Mutations in a nanobody against a Bacteroides nucleotidyltransferase domain

The target was a nucleotidyltransferase domain-containing protein from Bacteroides.

Target sequence: MKYGLEEQTLQTIFLIFGKYPEVEEVILYGSRAKGNFKPFSDIDITLKGKISPETLLSINCAFSESSLPYLFDISIFNDLNNQNLIDHINRWGKVIYTAASTDISANQP

Starting nanobody, numbered sequentially along the chain: QLQLVESGGGLVQAGGSMRLSCAASRNIIDYRMGWHRQAPGKQRELVAKITSGNTLYADSVKGRFTISRDNTKNTVYLQMNSLKVEDTAVYYCAADRAIDDYDYWGQGTQVTVSS

Predicted structure:
């Protein structure tokens, strides 16, 4: 269990993002990255890459269809305008997936 | 300080519809917005929550209730259809952000569904 998430949940998240080669990095932030989460805390994610609005919509639909019992808050890092949020992500953000590493959760601590 | 004010509650017949509104005092684009409810003798429960691209509904309201937001009006809505007596509760608007340690809550609005 990492970030308060079961291994199976992380694998499902990685499988979804793996379908979108435009996604270069997936960055977890918020309470799960800081370690002060509750069991039902939202999953806060920001994406790096050349990601179109159409691709972001498809990603959101995929998570909606996944049966995961979490609310995902997914953004594109380069589109963010709130400096306090950007600073938080730079300070606390955890890269949980990269396009070059399809089996990250199987080999991570 | 973000202030939230609910409106639109009242008395409605079972099977009817009602729309709740939540006006925010500031821009809500960075906030996750939600509706919770508390029936007499029960704990407050999540009804619906919305981010920029996702929604989550309690199982008891799926297919009947729809959360939506209008960021240009700083307003969140809850469209409630096919209302049941069990939906009788005080409904609270809520807001939170990943960077804040605390949530914002409205005063609540009473919804009463009569049979």

All structures and effects described here came from computational prediction, and none was measured.

1. The first variant put D30N+N54Q into the starting nanobody, the initial reference. D30 in CDR1 had hydrogen-bonded to target N82, and N54 in CDR2 to target N60 and the F72 backbone. On this prediction, the pair would make binding much weaker. No reliable complex emerged, and the effects of the two mutations could not be separated.

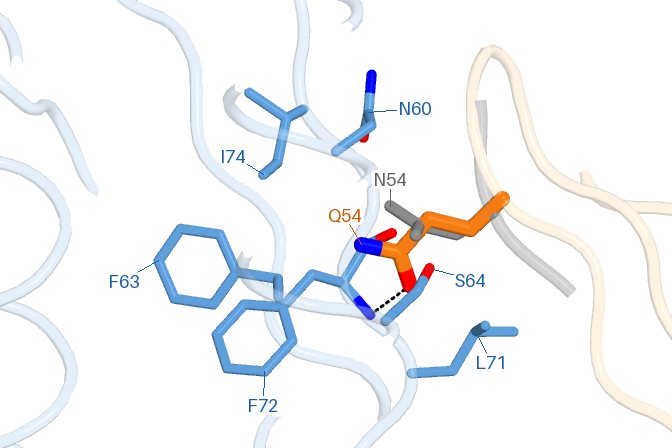
N54Q, with the old side chain gray, the new one orange, and target residues including N60 and F72 blue. Dashes in these pictures mark polar contacts in a single prediction; the discussion ignores those that don't recur across predictions.

2. N54Y changed only the asparagine that bridged target N60 and the F72 backbone. The variant looked like a far worse binder than the reference in the prediction, which found no convincing placement for it. A bulky ring probably could not reproduce the small amide's hydrogen bonds.

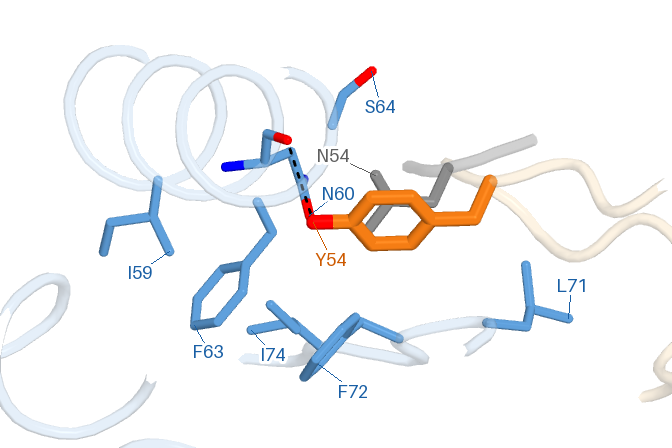
N54Y among target residues including N60, F63 and F72.

3. R32K+I99Y altered two loops. R32 in CDR1 had formed salt bridges with target D42 and D44 and lain against D73, while I99 in CDR3 had rested on target N84, L85 and H88. Set against the reference, the variant was a stronger predicted binder and replaced it. K32 and Y99 kept those contacts, and the tyrosine added packing and a hydrogen bond with target N82. Binder L56 reached target Y70 and binder D101 paired with target K34, although binder T51 lost its hydrogen bond to the target F72 backbone. The tyrosine's reach plausibly helped, but neither mutation was tested alone.

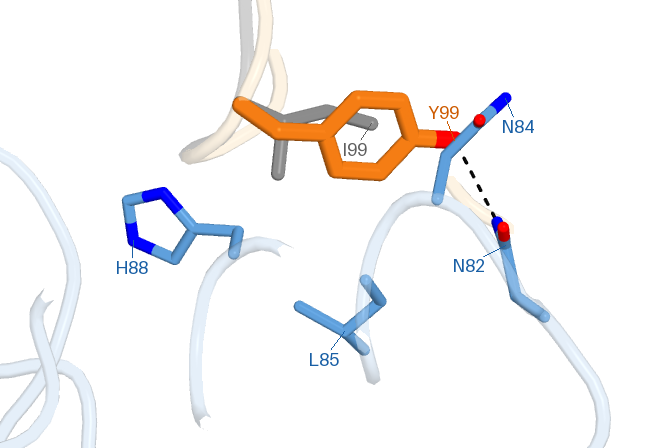
I99Y beside target N82, N84, L85 and H88.

4. K32R+Y102P restored arginine opposite target D42, D44 and D73 and replaced a CDR3 tyrosine that had no consistent target contact. Together they were predicted to weaken binding greatly. R32 formed salt bridges with all three aspartates, P102 stayed off the target, and binder N54 lost its packing against target N60. Proline may have distorted CDR3, though the arginine could also have contributed.

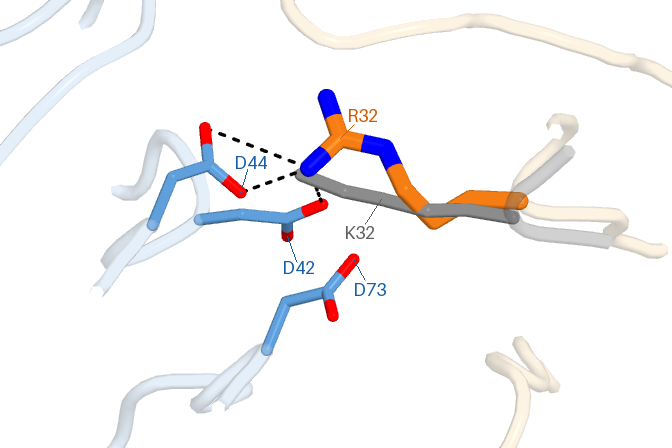
K32R facing target D42, D44 and D73.

5. T51K replaced a CDR2 threonine lying against target L71 and D73. As modelled, it looked like a better binder and became the reference. The lysine gave up target L71 but formed a salt bridge with D73, while binder K49 and L56 gained packing on target D42 and P69, respectively. A positive charge probably suited this acidic patch.

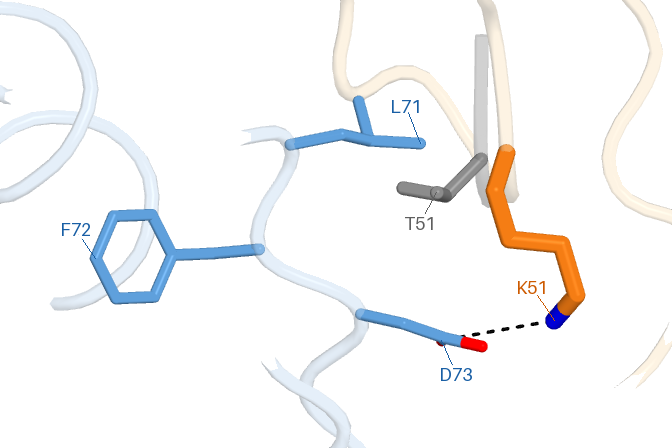
T51K beside target L71, F72 and D73.

6. K49N removed a CDR2 lysine that paired with target D42 and leaned on L71. Compared with the reference, this was a much weaker binder in the prediction. N49 only grazed target L71. Binder K51 picked up target D42 and D44, while binder K32 lost target D44 and D73, and binder N54 lost its hydrogen bond to target N60. The neighboring lysines apparently could not make up for the missing charge and reach.

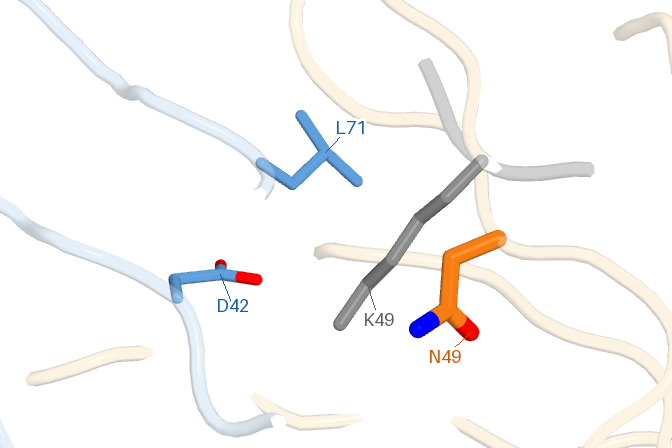
K49N with target D42 and L71.

7. D30Y+T55I changed the aspartate bonded to target N82 and a CDR2 threonine that just brushed target L71. By this calculation, binding would be weaker. Y30 lay against target N82 and hydrogen-bonded to N81 instead, while I55 remained peripheral. The contacts did not clearly explain the loss or assign it to either mutation.

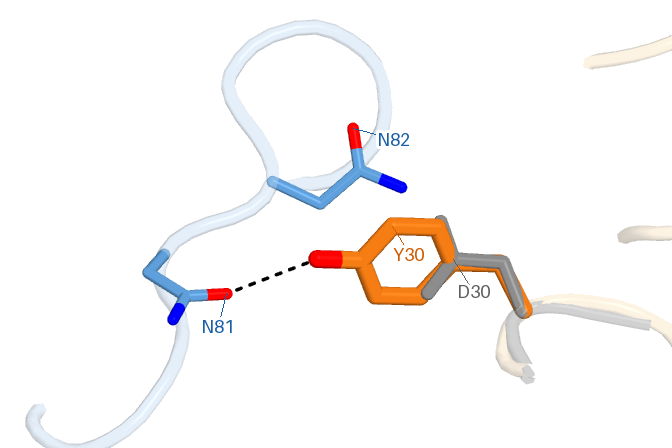
D30Y near target N81 and N82.

8. D96Y replaced a CDR3 aspartate that sat close to the like charge of target D42. The modelled variant looked like a worse binder than the reference. Y96 found no lasting partner, and binder K49 lost its packing against target D42. Despite the apparent repulsion, the aspartate may have helped organize the loop or the binder's lysines.

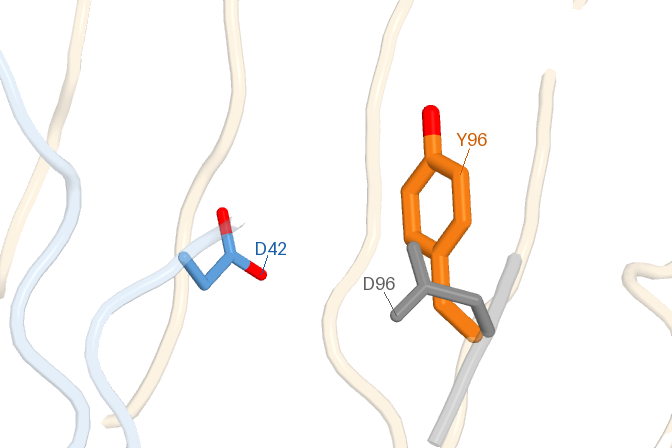
D96Y near target D42.

9. Y99G removed the side chain that spanned target N82, N84, L85 and H88. Set against the reference, the variant was a far weaker predicted binder. It could not be docked with confidence, probably because glycine offered nothing to cover that patch and loosened CDR3.

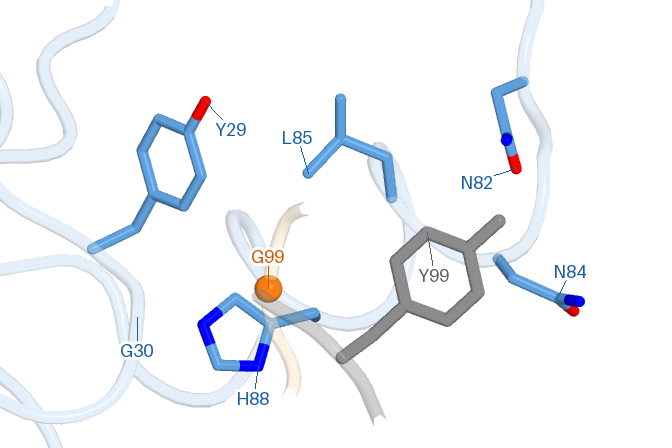
Y99G with target residues including N82, N84, L85 and H88.

10. T55F put a ring where threonine had made only glancing contact with target L71. On this prediction, binding would be about the same, and the reference stood. F55 hardly engaged target L71 either, suggesting that extra hydrophobic surface had little to meet there.

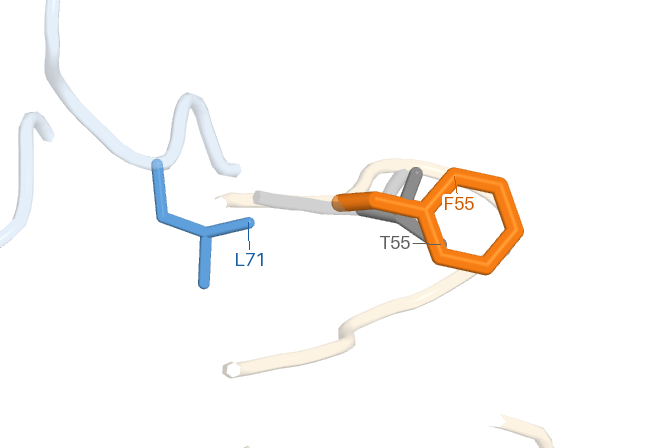
T55F near target L71.

11. D30E lengthened the acidic side chain that hydrogen-bonded to target N82. In the model it looked like neither a better nor a worse binder, and it was not kept. E30 lost the bond and only skimmed target N82, so that bond was probably worth little.

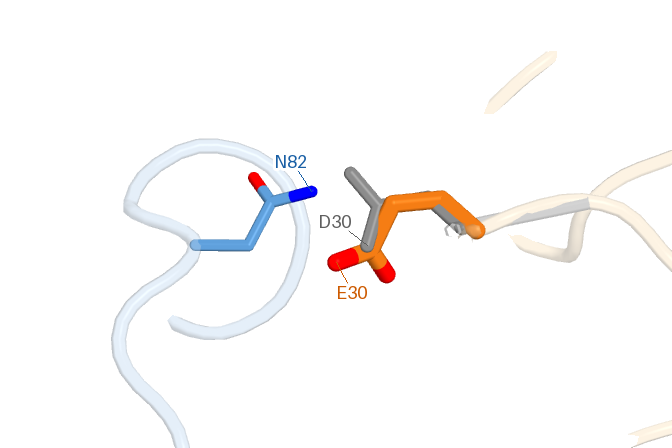
D30E beside target N82.

12. K49A+D101R truncated the lysine contacting target D42 and L71 and reversed the charge of a CDR3 aspartate, which in this reference only lightly touched target K34. The variant was computed to bind far more weakly than the reference, with no dependable binding geometry. Losing the salt bridge to target D42 would fit the K49N result, but repulsion between binder R101 and target K34 was also possible.

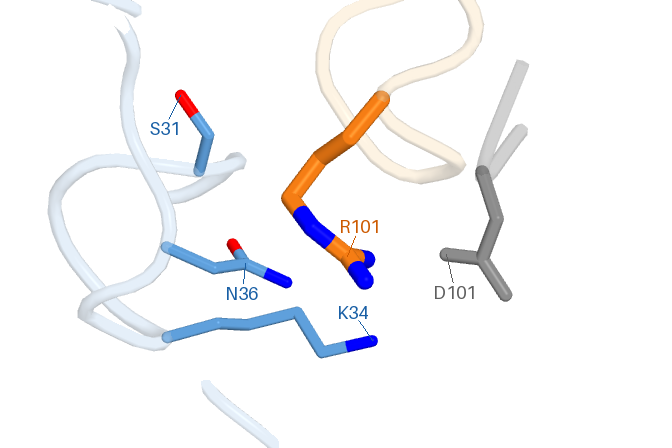
D101R near target S31, K34 and N36.

13. Y99T put a short, branched residue in place of the ring lying across target N82, N84, L85 and H88. The prediction was for much weaker binding. T99 still touched target N84 and L85 but lost N82 and H88, suggesting that a hydroxyl was of little use without the ring's reach.

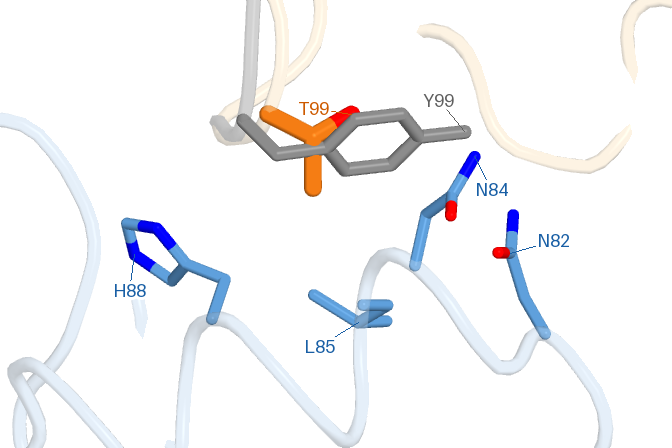
Y99T beside target N82, N84, L85 and H88.

14. Y99A left only a methyl group in place of the tyrosine on that same target patch. It looked like a far worse binder than the reference in the prediction, which gave no trustworthy complex. Since alanine is less flexible than glycine, lost side-chain contact seemed the likeliest common explanation at this position.

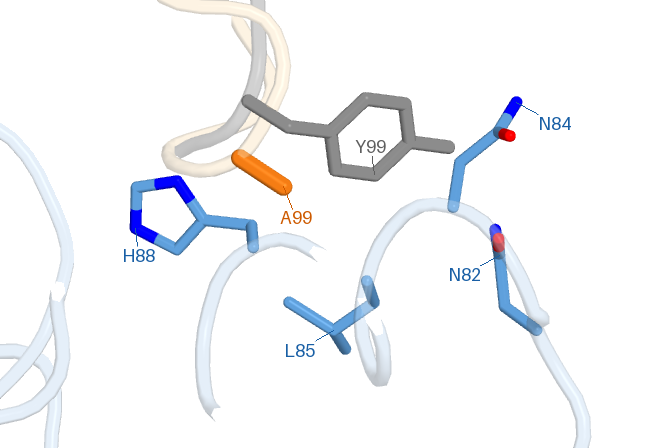
Y99A with target N82, N84, L85 and H88.

15. K51S exchanged the lysine paired with target D73 for a small, neutral residue. Set against the reference, the variant was a stronger predicted binder and was carried forward. S51 lay against target L71 and D73 and recovered the hydrogen bond to the F72 backbone that threonine had made in the starting design. A close fit with that bond apparently outweighed the salt bridge, and serine may have fitted more easily for lacking threonine's methyl group.

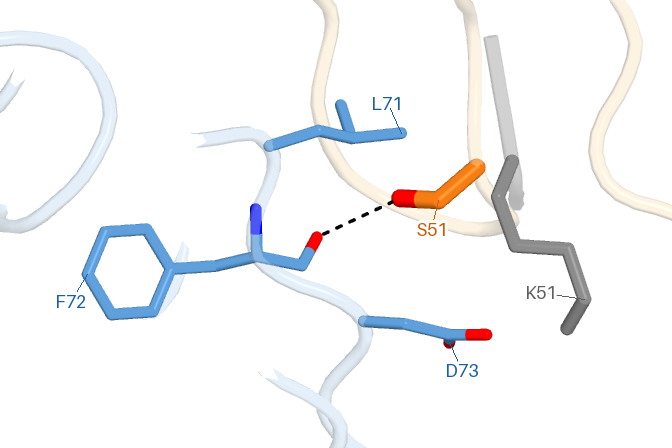
K51S beside target L71, F72 and D73.

16. D96G removed the carboxylate near target D42 without adding bulk. On this prediction, binding would be much weaker. The nanobody's placement became uncertain, leaving no contacts to interpret. Taken with D96Y, this suggested a structural role for the aspartate, with glycine's flexibility perhaps adding to the cost.

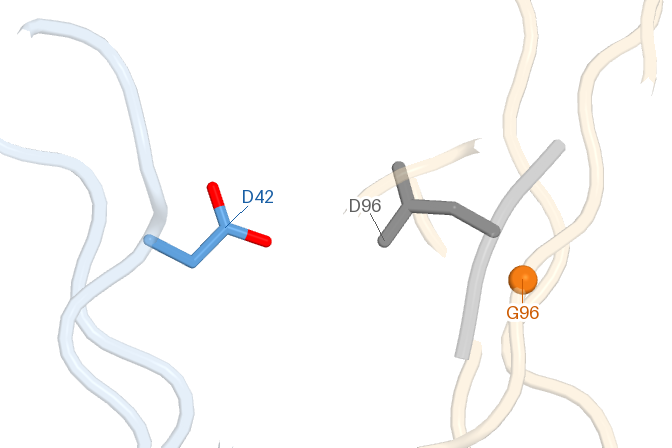
D96G near target D42.

The best design was variant 15, which carried R32K+T51S+I99Y. Its interface was modelled with confidence, and it was predicted to bind far better than the starting nanobody.

Final sequence: QLQLVESGGGLVQAGGSMRLSCAASRNIIDYKMGWHRQAPGKQRELVAKISSGNTLYADSVKGRFTISRDNTKNTVYLQMNSLKVEDTAVYYCAADRAYDDYDYWGQGTQVTVSS

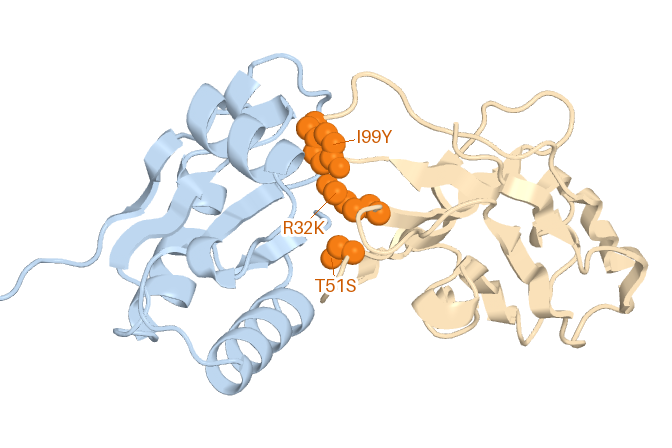
The final complex, with the target pale blue, the binder pale orange, and the side chains from R32K+T51S+I99Y as orange spheres.

The predictions favor a binder that meets the target's acidic patch with long, positive side chains: K32 against target D42 and D44, and K49 against target D42 and L71. Along the target's F72 backbone they favor small hydrogen-bonding residues, namely serine at 51, which outdid lysine, and asparagine at 54, which also engages target N60. Binder L56 covers target P69 to L71 alongside, though it was never varied. At binder position 99 they favor tyrosine, large enough to lie across target N84, L85 and H88 while bonding to N82.

The changes to avoid, on these predictions, are shrinking binder Y99, removing the charge and length of K49, enlarging N54, and replacing D96 merely because it sits near a like charge. Proline at 102 and arginine at 101 are suspect, though each appeared only alongside another mutation. Binder positions 30 and 55 tolerate glutamate and phenylalanine, respectively, but nothing tried at either improved predicted binding.